# A helical minibinder against a DUF3240 protein

The target is a DUF3240 domain-containing protein from Sterolibacteriaceae. Its site combines two helical stretches with adjoining loops, and mixes nonpolar side chains with charged, mostly acidic ones.

Target sequence: MRPDSDACLKLILPRALEEQVVEFLLHRPQLAGAFVACAVDGHGSSRFMVSAGEEVRGRTERVKIEILTREDMARELVQELRALLPDTNVSYWITAVLAAGSFS

The starting binder, 94 residues long: NKFVSPEQEARNQKEIREQLKSFARLTLFILDKQKEYRENGDEKKLREFERFLEELNEIIREYYKLLEEKAPFEKFQKVYEKFEKLEKKVKAEA

Modelled complex:
Amino acid sequence: MRPDSDACLKLILPRALEEQVVEFLLHRPQLAGAFVACAVDGHGSSRFMVSAGEEVRGRTERVKIEILTREDMARELVQELRALLPDTNVSYWITAVLAAGSFS
Amino acid sequence: NKFVSPEQEARNQKEIREQLKSFARLTLFILDKQKEYRENGDEKKLREFERFLEELNEIIREYYKLLEEKAPFEKFQKVYEKFEKLEKKVKAEA
Repeated sequence: MRPDSDACLKLILPRALEEQVVEFLLHRPQLAGAFVACAVDGHGSSRFMVSAGEEVRGRTERVKIEILTREDMARELVQELRALLPDTNVSYWITAVLAAGSFS
Repeated sequence: NKFVSPEQEARNQKEIREQLKSFARLTLFILDKQKEYRENGDEKKLREFERFLEELNEIIREYYKLLEEKAPFEKFQKVYEKFEKLEKKVKAEA
């Protein structure tokens, strides 16, 4: 976790691409020091959450990655991720973080 | 009737995951070089590495289409050969 983290970048991506994105993040520790990933099911008719193929099959195999960092770093990660993942079904949003820390 | 053993399928899936990691590493390499050439004012190299990224993105799009289609492993290998040729050219020009 970066000192002075004030934002959380959240990514929703196909499970098949998880290791590509994780490899990227591991090579950008200045922007994405610590992050977590979990399996999720995407729902809805919007291409924001699901691909066209997944809409037909119903169930989605997605991973959510959450990155706690500074807002400017999160925005830079998004720009580089667009270069990494051309024309892919990846969604993101950035939320404000009121406080972050570790008990140890 | 095609048969791929569970062991061969596991090896193929591991290889696909490693190939996807390779795409990430070359993308990062190109982005870092673009930053270096931009800061140095080397416009010729900057334009060249912008073209390299465009070429890489076309290969990645082709590879992603194979993932969506759940294509046979042989098709992934053909696309990856294009990646290997590009990677060699990029590193030679860096």

The binder's first helix runs along the target from Glu19 to Arg28 and also reaches Glu80, Ala83 and Leu84. Its second helix covers the target's Pro86–Thr88 loop. All structures here, and every shift in binding up or down, are computed predictions that no measurement has checked. Each variant is made from, and compared with, the best design so far, the incumbent.

## The second helix beside target Leu17

Tyr64Phe, on the binder's second helix, comes out ahead in the prediction and becomes the incumbent. The tyrosine lies against target Leu17 and Thr88 and hydrogen-bonds to Gln20. Phenylalanine gives up that bond, keeps both other neighbours and adds target Leu85, which suggests that this largely nonpolar spot suits a ring without the hydroxyl.

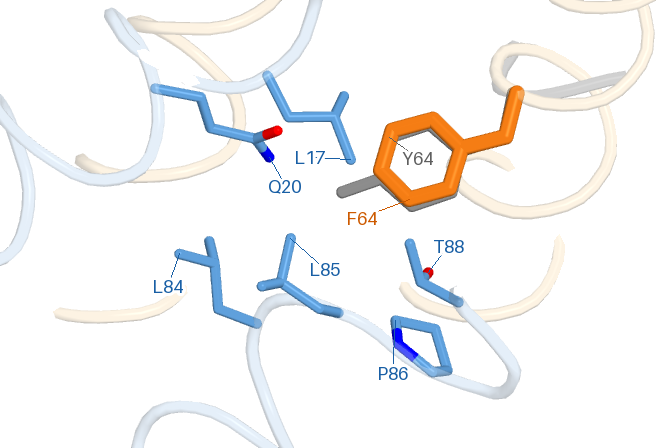
Tyr64Phe among target Leu17, Gln20, Leu85 and Thr88, with the old side chain gray, the new one orange and target residues blue. Dashes in these pictures mark polar contacts in a single prediction; some don't hold up in repeat predictions, and the text doesn't count them.

## Along the first helix

Thr27Ile, on the first helix, comes out far behind in the prediction. Threonine rests on target Ala83 and Leu84, whereas the variant cannot be placed reliably on the target. Crowding by the larger side chain is possible, but there are no dependable new contacts to show it.

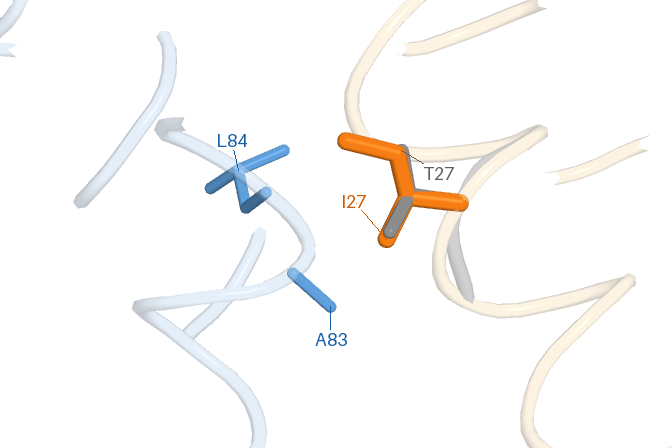
Thr27Ile, with the variant laid onto the earlier design's pose, beside target Ala83 and Leu84.

Arg17His, earlier on that helix, falls behind the incumbent. Arginine's salt bridge to target Glu19 becomes a hydrogen bond from the shorter, mostly neutral histidine. Binder Lys21 also loses its bridge to Glu19, so the cost need not arise at position 17 itself.

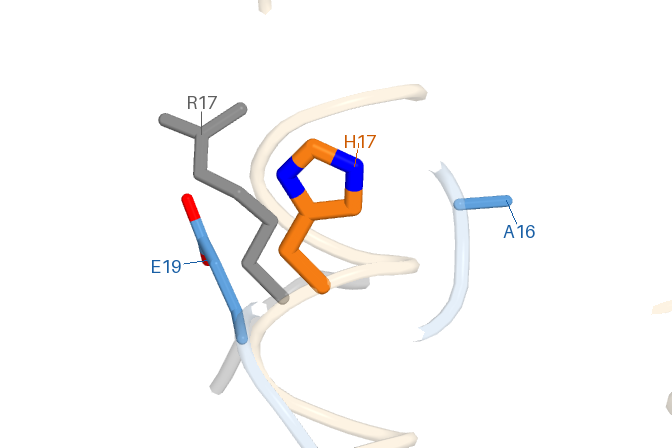
Arg17His near target Ala16 and Glu19.

With Arg25Ala, in the middle of the helix, the prediction puts the design far behind. Arginine lies against target Glu23 and pairs with its charge, which a methyl group cannot do. The variant has no trustworthy bound arrangement, so I can only infer that this pairing helps hold the helix in place.

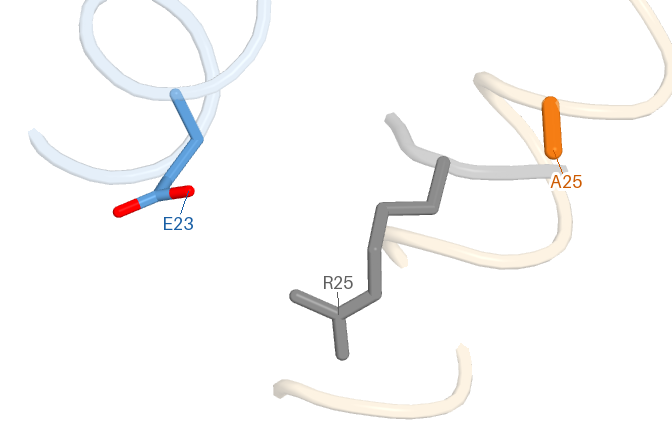
Arg25Ala opposite target Glu23.

Leu31Phe, further along, comes out behind. Leucine touches target Glu80 and Ala83, and the ring keeps both while reaching Phe24. However, binder Thr27 loses contact with target Ala83 and Leu84, so the added bulk may gain its new neighbour at the expense of the fit nearby.

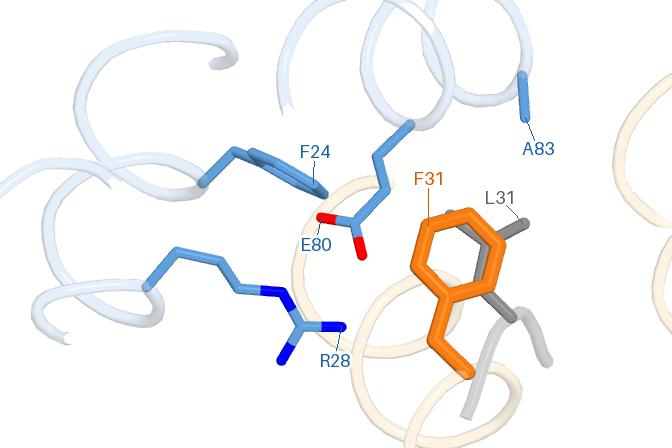
Leu31Phe among target Phe24, Arg28, Glu80 and Ala83.

## Around target Pro86

Ile60Leu, on the second helix, moves ahead in the prediction and is carried forward. Both isomers sit against target Pro86, and the differences lie around them. Binder Phe64 now meets target Gln20 and Pro86, and binder Arg61 settles against Asp87, although binder Leu20 leaves target Leu17. Moving the side-chain branch away from the backbone may let the helix seat better on the loop.

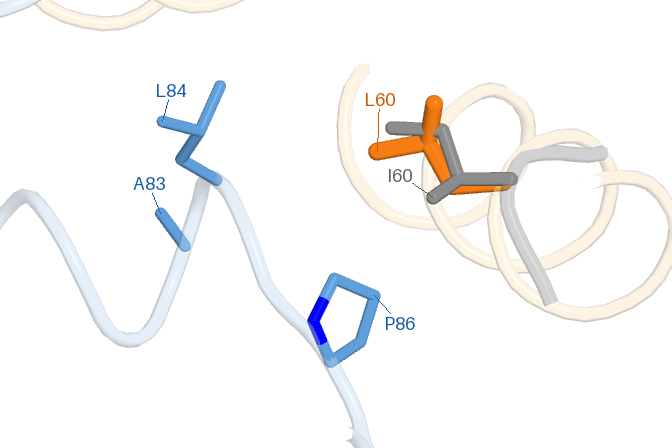
Ile60Leu beside target Ala83, Leu84 and Pro86.

Asn57Gln, a turn away, comes out ahead and joins Phe64 and Leu60 in the incumbent. Glutamine keeps asparagine's contact with target Pro86 and adds a hydrogen bond to the backbone of Ala83, probably because the extra methylene gives its amide the reach. Among other shifts, binder Leu60 gains target Leu84, and binder Leu31 trades Ala83 for Phe24.

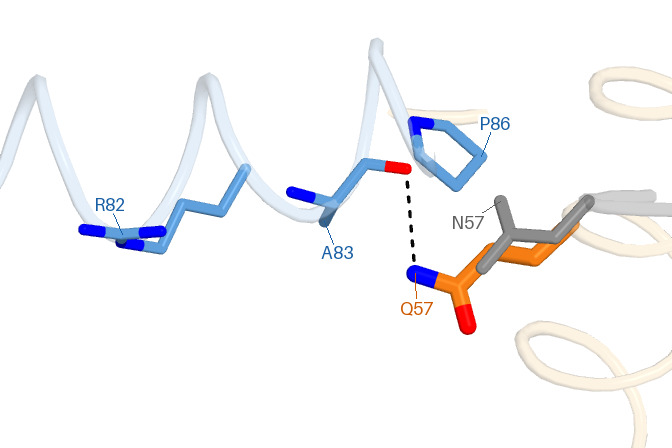
Asn57Gln with target Arg82, Ala83 and Pro86.

## Between target Arg28 and Ala83

Thr27Ile, now made in this newer incumbent, comes out level in the prediction and is not kept. Isoleucine touches target Ala83 and Leu84 as threonine does, while other binder contacts with target Phe24 and Leu84 drop away. The earlier heavy penalty therefore seems to depend on context. Both Ile60Leu and Asn57Gln have arrived since, so neither alone can be credited with the tolerance.

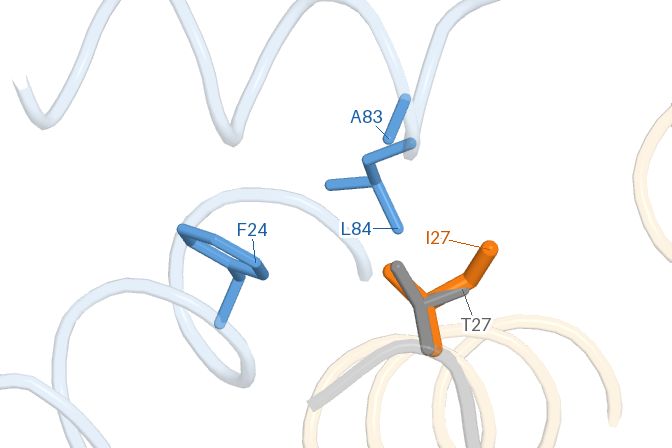
Thr27Ile near target Phe24, Ala83 and Leu84.

Asp32Gln, late in the first helix, makes no appreciable difference, and aspartate stays. Its salt bridge to target Arg28 gives way to a glancing contact, while the helix picks up contacts with target Gln20, His27 and Ala83. Either the bridge contributes little or those gains offset it.

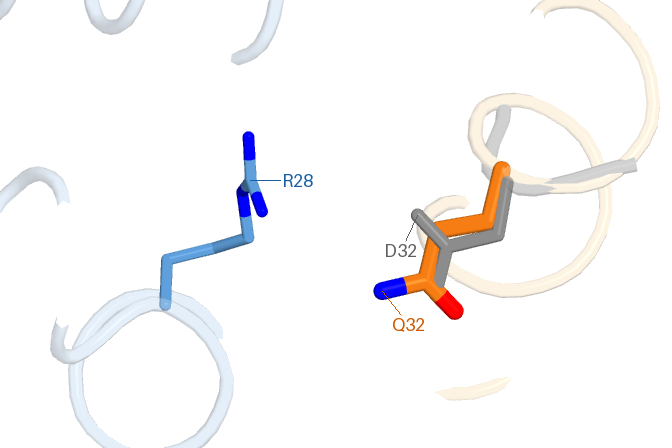
Asp32Gln opposite target Arg28.

Next door, Leu31Ala lands behind in the prediction. Leucine leans on target Phe24 and Glu80, but alanine only grazes Arg28 and Glu80. Binder Lys35 also loses its salt bridges to target Glu76 and Glu80. With phenylalanine behind as well, this position appears to suit a nonpolar side chain of intermediate size.

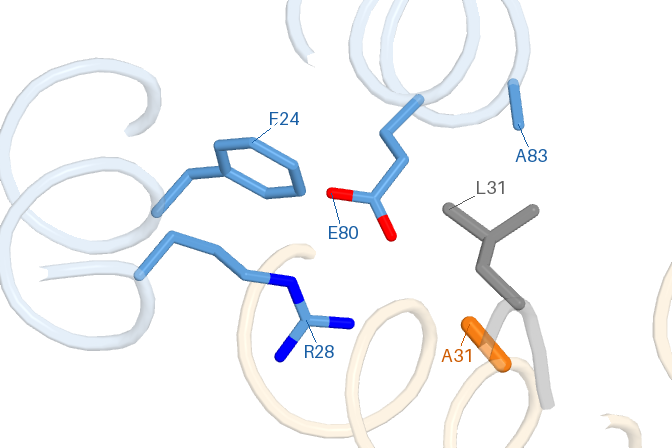
Leu31Ala among target Phe24, Arg28, Glu80 and Ala83.

## The binder's N-terminal loop and first helix

Phe3Tyr, in the binder's N-terminal loop, finishes even with the incumbent and is set aside. Neither ring makes lasting contact with the target, so the hydroxyl presumably has nothing there to engage.

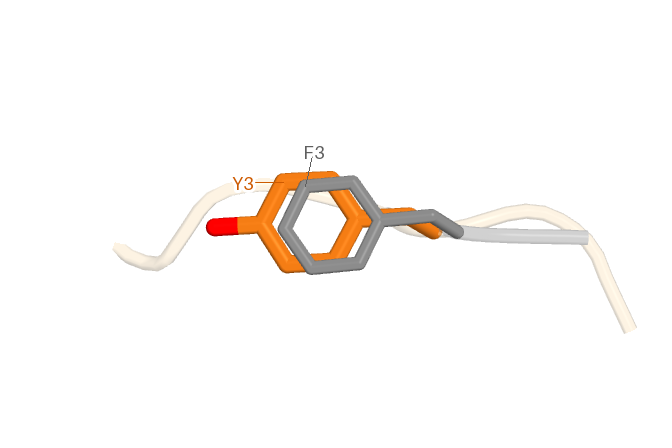
Phe3Tyr, with no target residue near enough to draw.

For Leu28Asn, on the first helix, the prediction is essentially a tie, and leucine remains. Leucine lies across target Phe24, His27 and Arg28. Asparagine still meets both rings and hydrogen-bonds to Arg28, while binder Asp32 swaps its bridge to Arg28 for a hydrogen bond to His27. Polar contacts may be making up for the lost nonpolar surface.

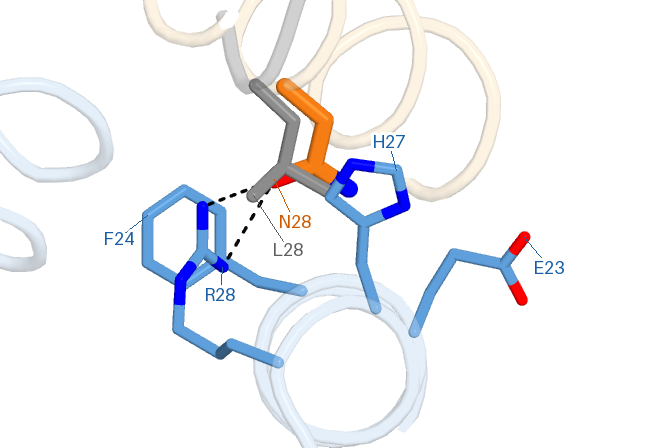
Leu28Asn facing target Glu23, Phe24, His27 and Arg28.

Leu20Ile, about two turns earlier, comes out far behind. Leucine touches target Leu17 and Gln20, and isoleucine keeps only Gln20. The changes spread: binder Lys21 loses its bridge to Glu19, and binder Leu31 and Leu60 part from target Phe24 and Leu84 respectively. A branch next to the backbone may alter how the whole helix sits.

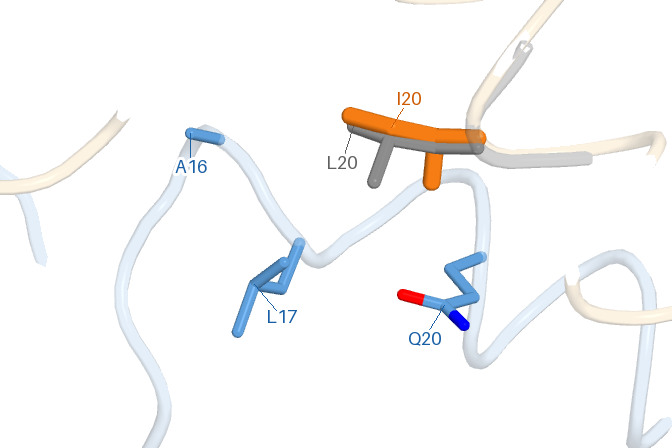
Leu20Ile beside target Ala16, Leu17 and Gln20.

Arg17Glu comes out level in the prediction, leaving the incumbent in place. Glutamate still touches target Glu19, though the salt bridge is gone and the charges are now alike. That argues against blaming the histidine result on this bridge. The bridge from binder Lys21 to Glu19 survives here but not with histidine, making it the likelier explanation.

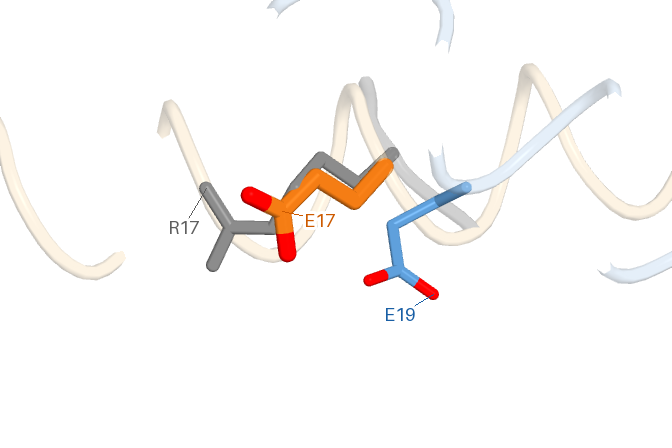
Arg17Glu opposite target Glu19.

Glu39Lys, at the far end of the first helix, is neither ahead nor behind and is not adopted. Neither side chain engages the target steadily, so the reversed charge is probably too remote to matter.

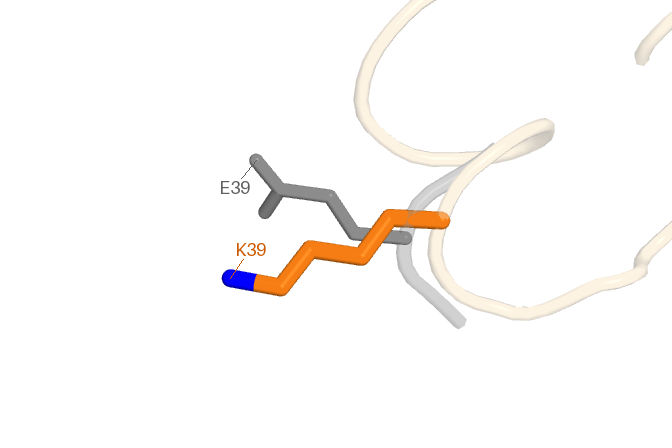
Glu39Lys, with no target residue within drawing distance.

Phe23Ile, midway along the helix, drops far behind in the prediction. Phenylalanine only brushes target Gln20 and Leu84, and isoleucine has no persistent target contact, a difference that hardly explains so large an effect. The neighbours offer a clue: binder Leu20 leaves target Leu17, binder Ala24 leaves Glu23, and binder Lys21 again loses its bridge to Glu19. The ring may support the binding face from within the binder.

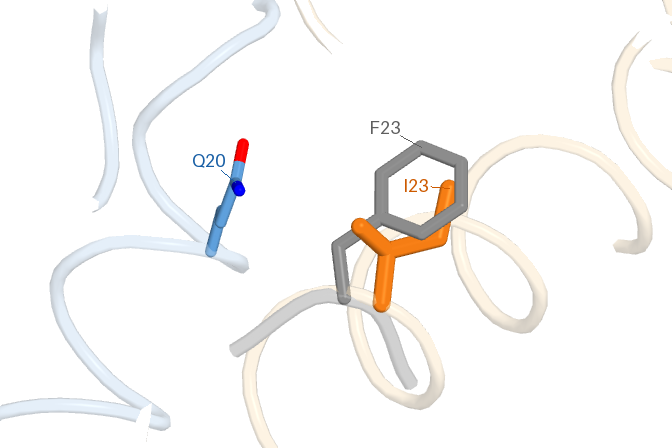
Phe23Ile near target Gln20.

## Beside target Asp87

Arg61Lys, on the second helix, comes out about even, so arginine is retained. Arginine rests on target Pro86 and forms a salt bridge with Asp87. Lysine touches both without the bridge, suggesting that this particular pairing is dispensable when a long, positive side chain remains.

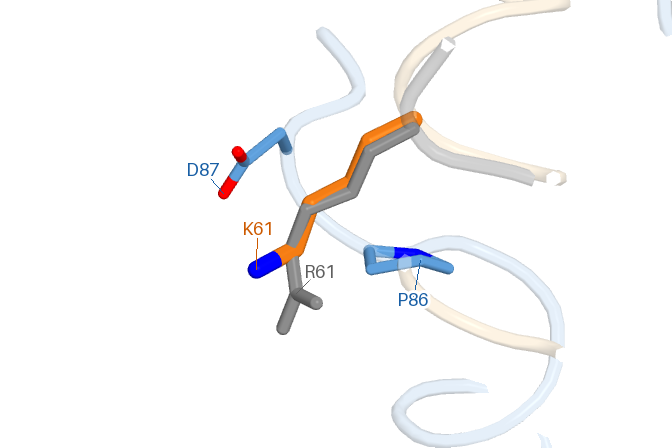
Arg61Lys beside target Pro86 and Asp87.

## The interface as a whole

The best design carries Tyr64Phe, Ile60Leu and Asn57Gln, and it comes out far ahead of the start in the prediction, with a confidently modelled interface.

Final sequence: NKFVSPEQEARNQKEIREQLKSFARLTLFILDKQKEYRENGDEKKLREFERFLEELQEILREYFKLLEEKAPFEKFQKVYEKFEKLEKKVKAEA

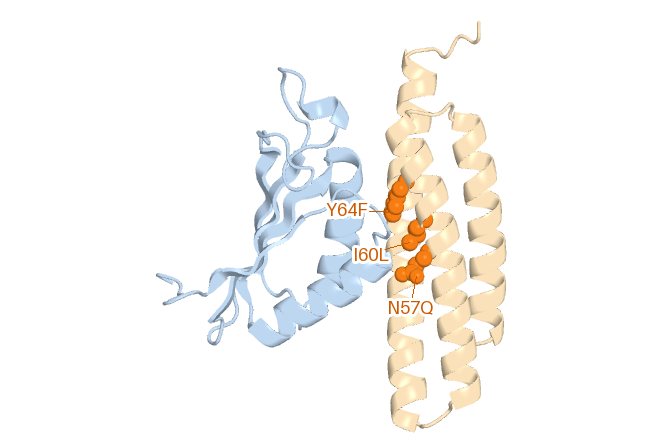
The final complex, with the target pale blue, the binder pale orange and the side chains from Asn57Gln, Ile60Leu and Tyr64Phe as orange spheres.

Against this target, the predictions favor a close fit between the binder's second helix and the target's Ala83–Thr88 stretch. That means phenylalanine at binder position 64 against target Leu17 and Leu85, leucine at 60 over Leu84 and Pro86, and glutamine at 57 to reach the Ala83 backbone.

On the binder's first helix, they favor leucine at 20 and 31, phenylalanine at 23, and arginine at 25 opposite target Glu23. The bridge from binder Lys21 to target Glu19 also looks worth preserving, since every variant seen to lose it falls behind, although Lys21 itself is never mutated.

The changes to avoid are isoleucine at binder position 20 or 23, alanine at 25, a much larger or smaller residue at 31, and histidine at 17. Isoleucine at 27 is neutral at best. The predictions are more forgiving at positions 3, 28 and 39, and the salt bridges from binder Arg17, Asp32 and Arg61 can each be given up singly with little computed cost.